Researcher: The target is the ribosome assembly RNA-binding protein YhbY from a Clostridiales bacterium.

Target sequence: MLTAQNRAVLKGIATNLKDLVFVGKEGVTDNVITQVNDNLFAHELIKIKVQRSVNDEIKQIANTLAEKCDAEVVSIIGSKILLYKYTSKPKFNHLI

Starting nanobody, numbered sequentially along the chain: EVQLVESGGGLVQAGGSLRLSCVASGITLSTDVLAWYRQPPGNERDWVATIFGELTAYADSVKGRFTVSRDNAKNTLYLQMNSLEPEDTATYYCWDYTNDIWGQGTLVTVSS

In silico complex, binder last:
């Protein structure tokens, strides 16, 4: 569980992150889950872009991804989800 | 040339204090995500603290004893280390995450 302080740091860092995963009109598919898991392992903090046509479901999409990937939703801003999972990747340089 | 240079390390008795400095040249630190790491002898680097603007985070092992800060006018990152323990013995590195640049390190030895 992220503390409020750690959550604030992650939200600050996210301003400079690129979108690494795109969620299209088919929503949370197995391929999206695989991409999210791979990117969480590599980067631990990732930004996910949700297509405008499904943006009304963004909270449901974020919660589904967090559950399926065993991750935590840090924030949702506009059409973007910030997702976090501490990585076990060797030699990874953590910021929290 | 872009460099980060740590200083302020040395030998100190348990319970003592040190302040480490990390001076940047060739870049401006004021808007960067900055961190301190330490590498105990024979071990991997461990995260110590992060600072971004006014936001800070600390490893559990140093909370309440260490304080990270920045002086933008001097382009310098600091680590104030209080109540030092022998387990704090390590080479301390500053890291500019934003530019992915590391300093050379400064050795801190805490004797019992």

Modeller: All structures and binding outcomes here are computed predictions, and none comes from an assay.

Researcher: The first round is L55->V + T56->V + A57->G, in the nanobody's CDR2. L55 rests on target A8 and V9, T56 hydrogen-bonds to target Q5, and A57 grazes target Q5, N6, V9 and I96. What happens?

Modeller: The modelled interface deteriorates, so the starting design remains the current lead. No reliable pose emerges. Losing the threonine hydroxyl and adding a flexible glycine may loosen CDR2.

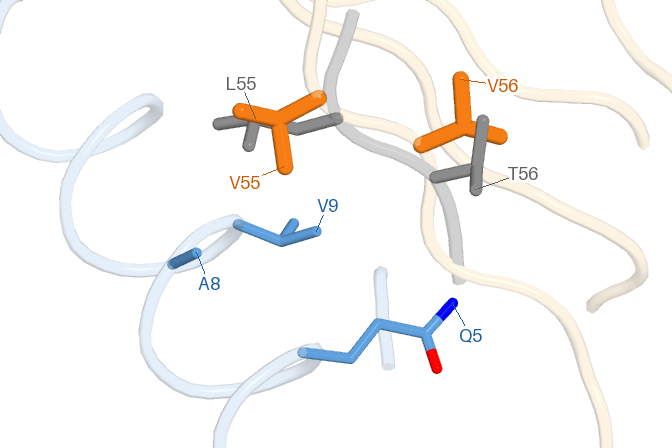
L55->V + T56->V with target Q5, A8 and V9, showing old side chains in gray, new ones in orange and target residues in blue. Here and below, any dashes link polar atoms that lie close in one sampled model; some don't hold up in repeat predictions, and the text doesn't count them.

Researcher: What about A35->V + T50->I + Y97->D? All three meet target L95: A35 in CDR1 lightly, Y97 in CDR3 by packing, and T50 in CDR2 by packing and a hydrogen bond to its backbone.

Modeller: This is predicted to be deleterious, and the nanobody's placement is uncertain. Isoleucine lacks threonine's hydroxyl, and aspartate brings a charge toward a leucine, so either could be responsible.

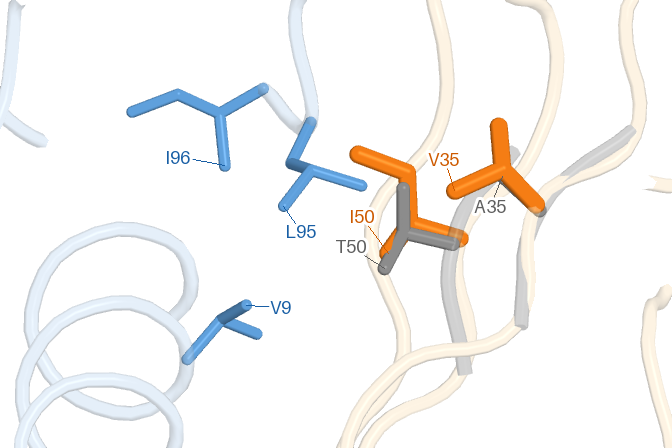
T50->I + A35->V overlaid on the earlier pose, with target V9, L95 and I96.

Researcher: And T50->R + A57->G, changing the threonine bonded to target L95 and the alanine near target V9?

Modeller: The pair is predicted to weaken binding. The new contacts are unclear, but arginine may be too long for the threonine's space.

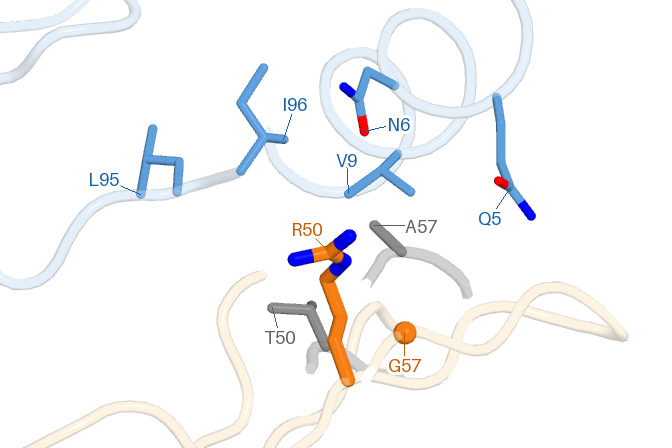
T50->R + A57->G with target Q5, N6, V9, L95 and I96.

Researcher: How does V33->S + Y97->H fare? V33 in CDR1 lies against target I13 and L95, and Y97 shares that leucine.

Modeller: It is predicted to be harmful, leaving no dependable pose. Both replacements are smaller and more polar, and probably cover this hydrophobic patch less well.

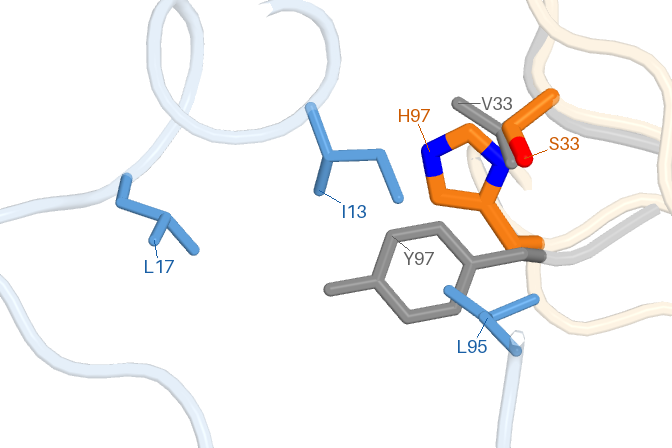
Y97->H + V33->S overlaid on the earlier pose, with target I13, L17 and L95.

Researcher: T50->K + Y97->S changes two neighbours of target L95. What follows?

Modeller: The modelled interface deteriorates, and the docking is unresolved. Lysine could bury a charge, while serine gives up the ring that covers the leucine.

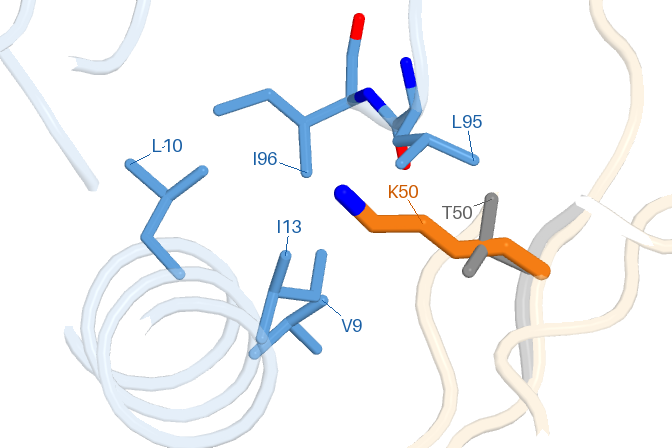
T50->K overlaid on the earlier pose, with target V9, L10, I13, L95 and I96.

Researcher: Take V33->N + L55->M + Y97->G. V33 and Y97 contact target L95, while L55 sits on target A8 and V9.

Modeller: Weaker binding is predicted, without a trustworthy arrangement. Stripping nonpolar surface from around target L95 is a plausible cause, though the methionine's effect cannot be separated.

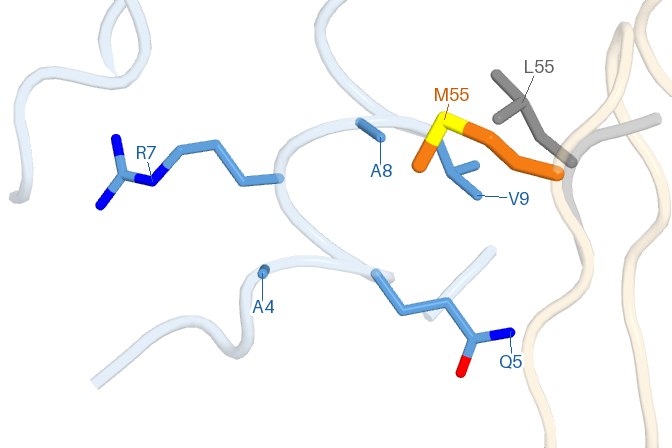
L55->M overlaid on the earlier pose, with target Q5, A8 and V9.

Researcher: What about L55->A + T56->I? That replaces the leucine on target A8 and V9, and the threonine whose backbone and side chain both bond to target Q5.

Modeller: The modelled interface improves greatly, and this becomes the current lead, carrying both mutations forward. A55 keeps contact with target A8, while I56 only brushes target Q5. Elsewhere, nanobody T50 gains packing against target V9, and framework W47 against target H94. A smaller residue at 55 may let the nanobody settle against the target helix, outweighing the lost hydrogen bonds, but neither mutation can be credited alone.

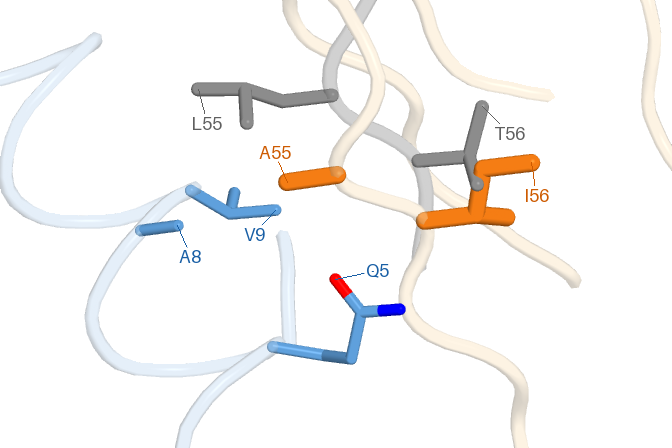
L55->A + T56->I with target Q5, A8 and V9.

Researcher: Next is T50->D + A55->G + A57->G. T50 now meets target V9 and L95, A55 meets target A8, and A57 skims target N6, V9, L95 and I96.

Modeller: This is predicted to be strongly deleterious, with no settled pose. Aspartate probably pays a price for shedding water between hydrophobic residues, and two glycines may make CDR2 too mobile.

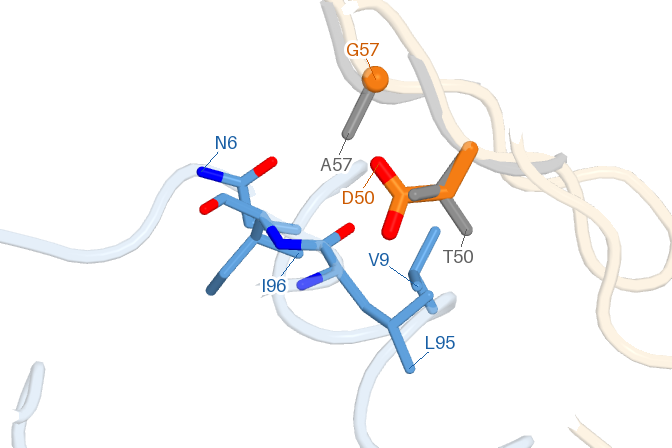
T50->D + A57->G overlaid on the earlier pose, with target N6, V9, L95 and I96.

Researcher: And A35->P + F52->I + I56->L? F52 in CDR2 lies over target G12, while A35 and I56 lightly touch target L95 and Q5, respectively.

Modeller: The modelled interface deteriorates sharply, and no contacts can be trusted. Proline may distort the strand around 35, and branched isoleucine may fit less well than a flat ring over the target's glycine.

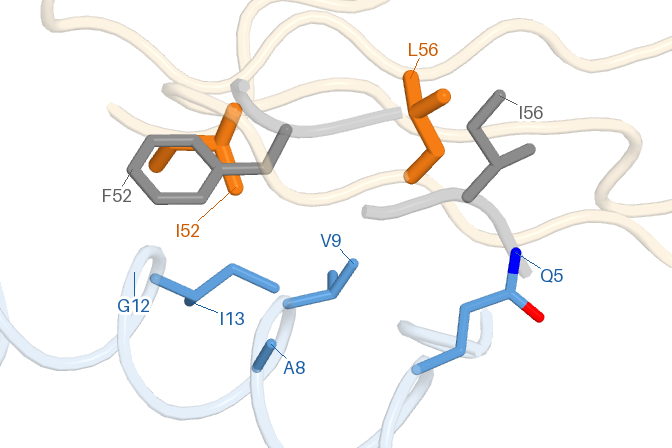
F52->I + I56->L with target Q5, A8, V9, G12 and I13.

Researcher: How about F52->Y + G53->D + A57->V? F52 covers target G12, G53 has no consistent partner, and A57 only skims target N6, V9, L95 and I96.

Modeller: The set is predicted to be beneficial, and all three mutations join the current lead. V57 packs against target Q5, N6, V9 and I96, and Y52 reaches target V9 as well as G12. D53 still has no steady partner, and A55 shifts from target A8 to Q5. Valine seems to fill a gap between the target's helix and its terminal loop, though tyrosine or aspartate may contribute too.

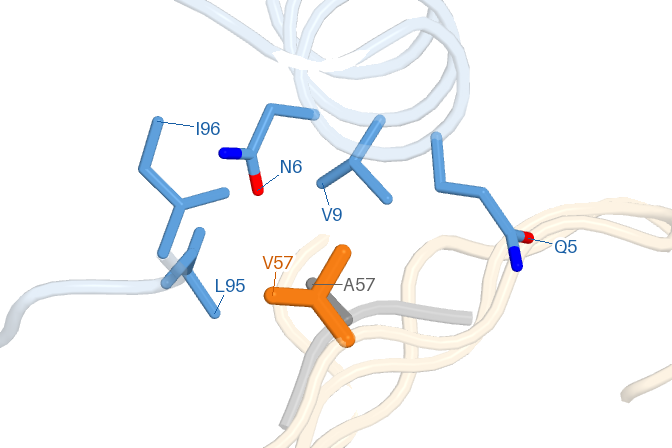
A57->V with target Q5, N6, V9, L95 and I96.

Researcher: Consider A55->M + Y97->L. In the current lead, A55 touches target Q5, and Y97 lies against target I13 and L95.

Modeller: Binding is predicted to weaken greatly, and the pose is uncertain. Methionine may crowd the helix, and leucine, although hydrophobic, may not reproduce the tyrosine's fit.

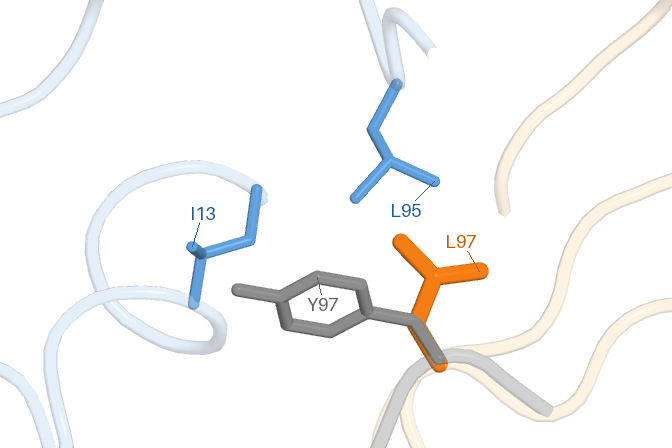
Y97->L overlaid on the earlier pose, with target I13 and L95.

Researcher: Y52->F + A55->L restores two starting residues, replacing the tyrosine on target V9 and G12 and the alanine on target Q5. What does that do?

Modeller: It is predicted to be very harmful, with no convincing placement. Both residues make contacts in the starting design, so context seems to matter. Leucine may no longer fit alongside I56 and V57, or the tyrosine hydroxyl may count for more than its contacts suggest.

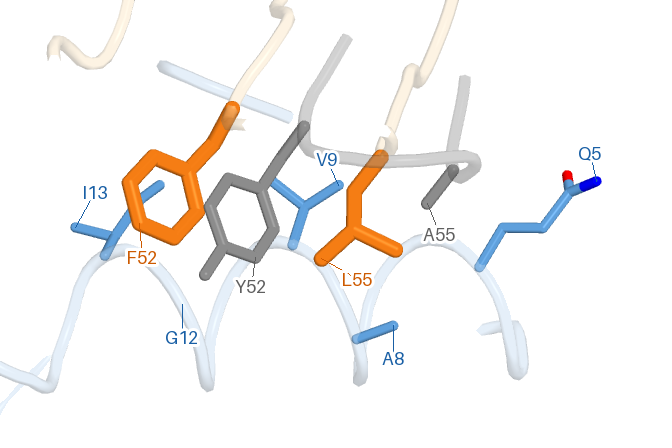
A55->L + Y52->F with target Q5, A8, V9, G12 and I13.

Researcher: What of Y52->K + E54->Q + Y97->F? Y52 covers target V9 and G12, E54 grazes target Q5, and Y97 covers target I13 and L95.

Modeller: The modelled interface deteriorates badly, leaving the geometry in doubt. Trading the ring at 52 for a flexible, charged chain is a likely cause, although the two subtler mutations could also matter.

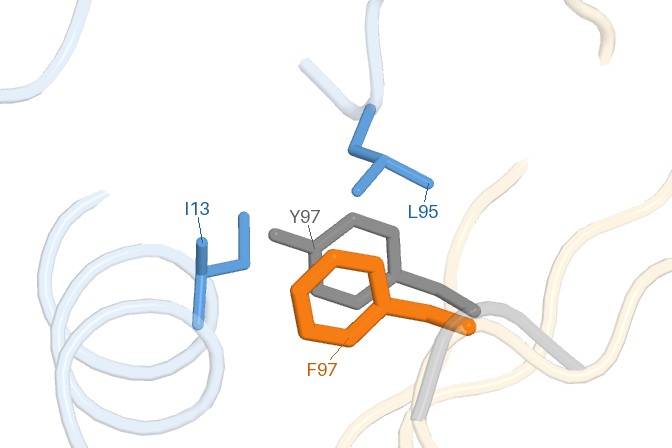
Y97->F overlaid on the earlier pose, with target I13 and L95.

Researcher: And T50->W + I56->N? T50 sits against target V9 and L95, bonding to the latter's backbone. In the current lead, the backbone of I56 bonds to target Q5.

Modeller: Much weaker binding is predicted, with no clear docking. Tryptophan probably overfills the threonine's site. Asparagine could in principle keep a backbone bond, so its part is harder to judge.

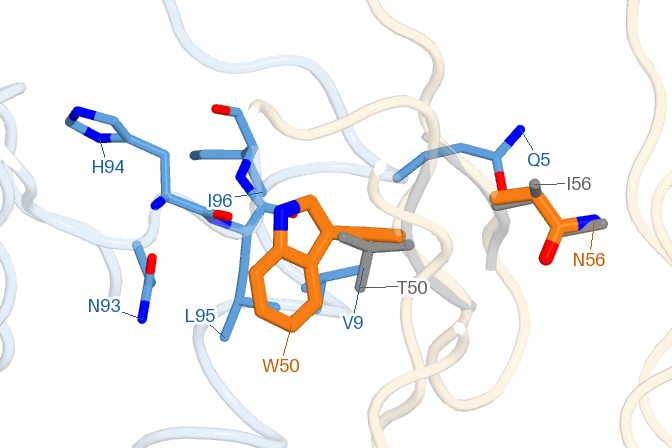
T50->W + I56->N overlaid on the earlier pose, with target Q5, V9 and N93 to I96.

Researcher: How does V33->T + A55->L + I56->F fare? V33 contacts target G12, I13 and L95, and the other two meet target Q5.

Modeller: The combination is predicted to be highly deleterious and yields no reliable complex. Threonine keeps valine's shape but puts a hydroxyl in a nonpolar spot, while the larger residues may obstruct the approach to the helix.

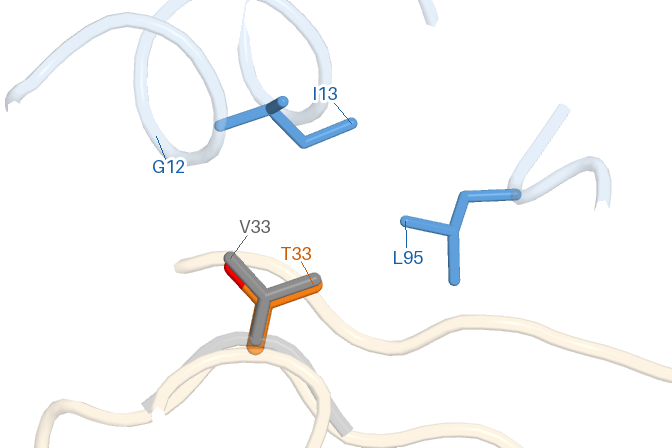
V33->T overlaid on the earlier pose, with target G12, I13 and L95.

Researcher: Y52->R + Y97->L replaces the rings on target V9 and G12 and on target I13 and L95. What is the result?

Modeller: The modelled interface deteriorates severely. The nanobody adopts a different pose, where L97 packs against target D38 and F41 and makes a backbone hydrogen bond to target K89. R52 only brushes target D38 and F41. The move suggests that one or both tyrosines help hold the original orientation.

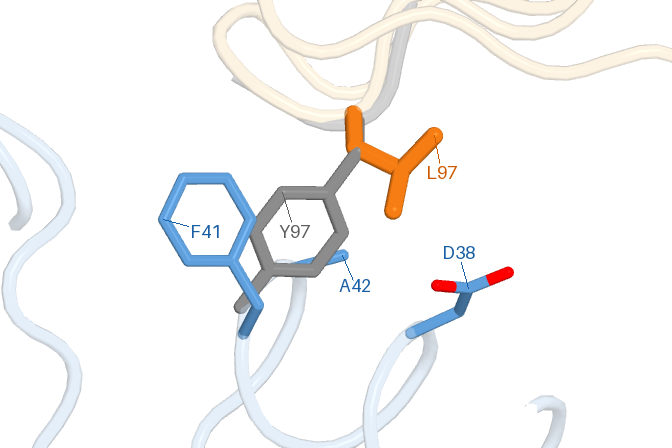
Y97->L with target D38, F41 and A42, the earlier nanobody overlaid on the variant's pose.

Researcher: What about V33->I + I56->T? V33 nestles against target G12, I13 and L95, and I56 bonds through its backbone to target Q5.

Modeller: This is predicted to be very harmful, and there is no firm pose to explain why. An extra methyl at 33 may overfill a snug site, or isoleucine at 56 may help in a way its contacts do not reveal.

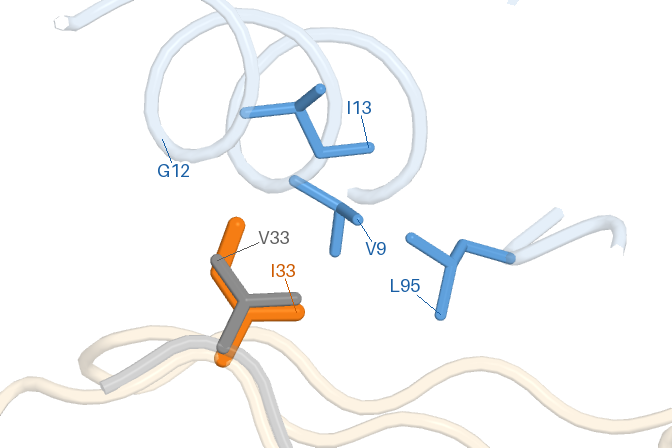
V33->I overlaid on the earlier pose, with target V9, G12, I13 and L95.

Researcher: Which design is best overall?

Modeller: The one carrying F52->Y + G53->D + L55->A + T56->I + A57->V. It is predicted to be far better than the start, and its interface is modelled with confidence.

Its sequence: EVQLVESGGGLVQAGGSLRLSCVASGITLSTDVLAWYRQPPGNERDWVATIYDEAIVYADSVKGRFTVSRDNAKNTLYLQMNSLEPEDTATYYCWDYTNDIWGQGTLVTVSS

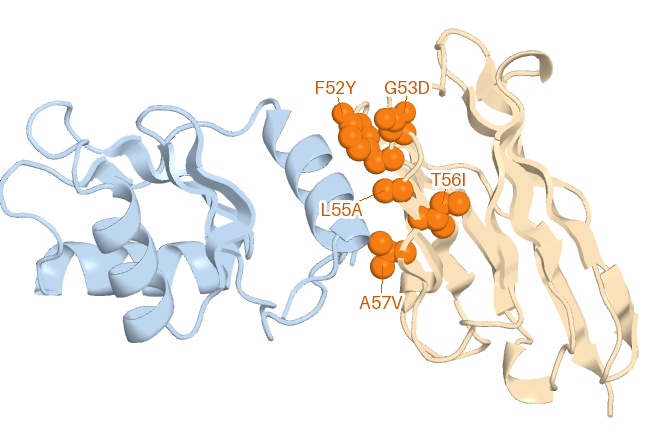
The whole final complex, with the target pale blue, the nanobody pale orange and side chains that differ from the start as orange spheres.

Researcher: What does this target want from a binder?

Modeller: The predictions favor close, mostly nonpolar packing across two neighbouring surfaces. On the target's terminal loop, L95 is surrounded by nanobody V33, W47, T50, W95 and Y97. Nanobody Y37 and W95 lie against target N93, while Y37 and T50 hydrogen-bond to the backbone of target H94 and L95, respectively.

Along the target helix, they favor a CDR2 with an aromatic tyrosine at 52 over target V9 and G12, a small alanine at 55, and isoleucine at 56 with its backbone bonded to target Q5. A compact valine at 57 bridges helix and loop.

They disfavor charge or bulk at nanobody position 50, polar or larger residues at 33, long side chains at 55, glycine at 55 or 57, loss of the ring at 52, and every replacement tried for Y97. Each round combines mutations, so these preferences for single positions remain inferences.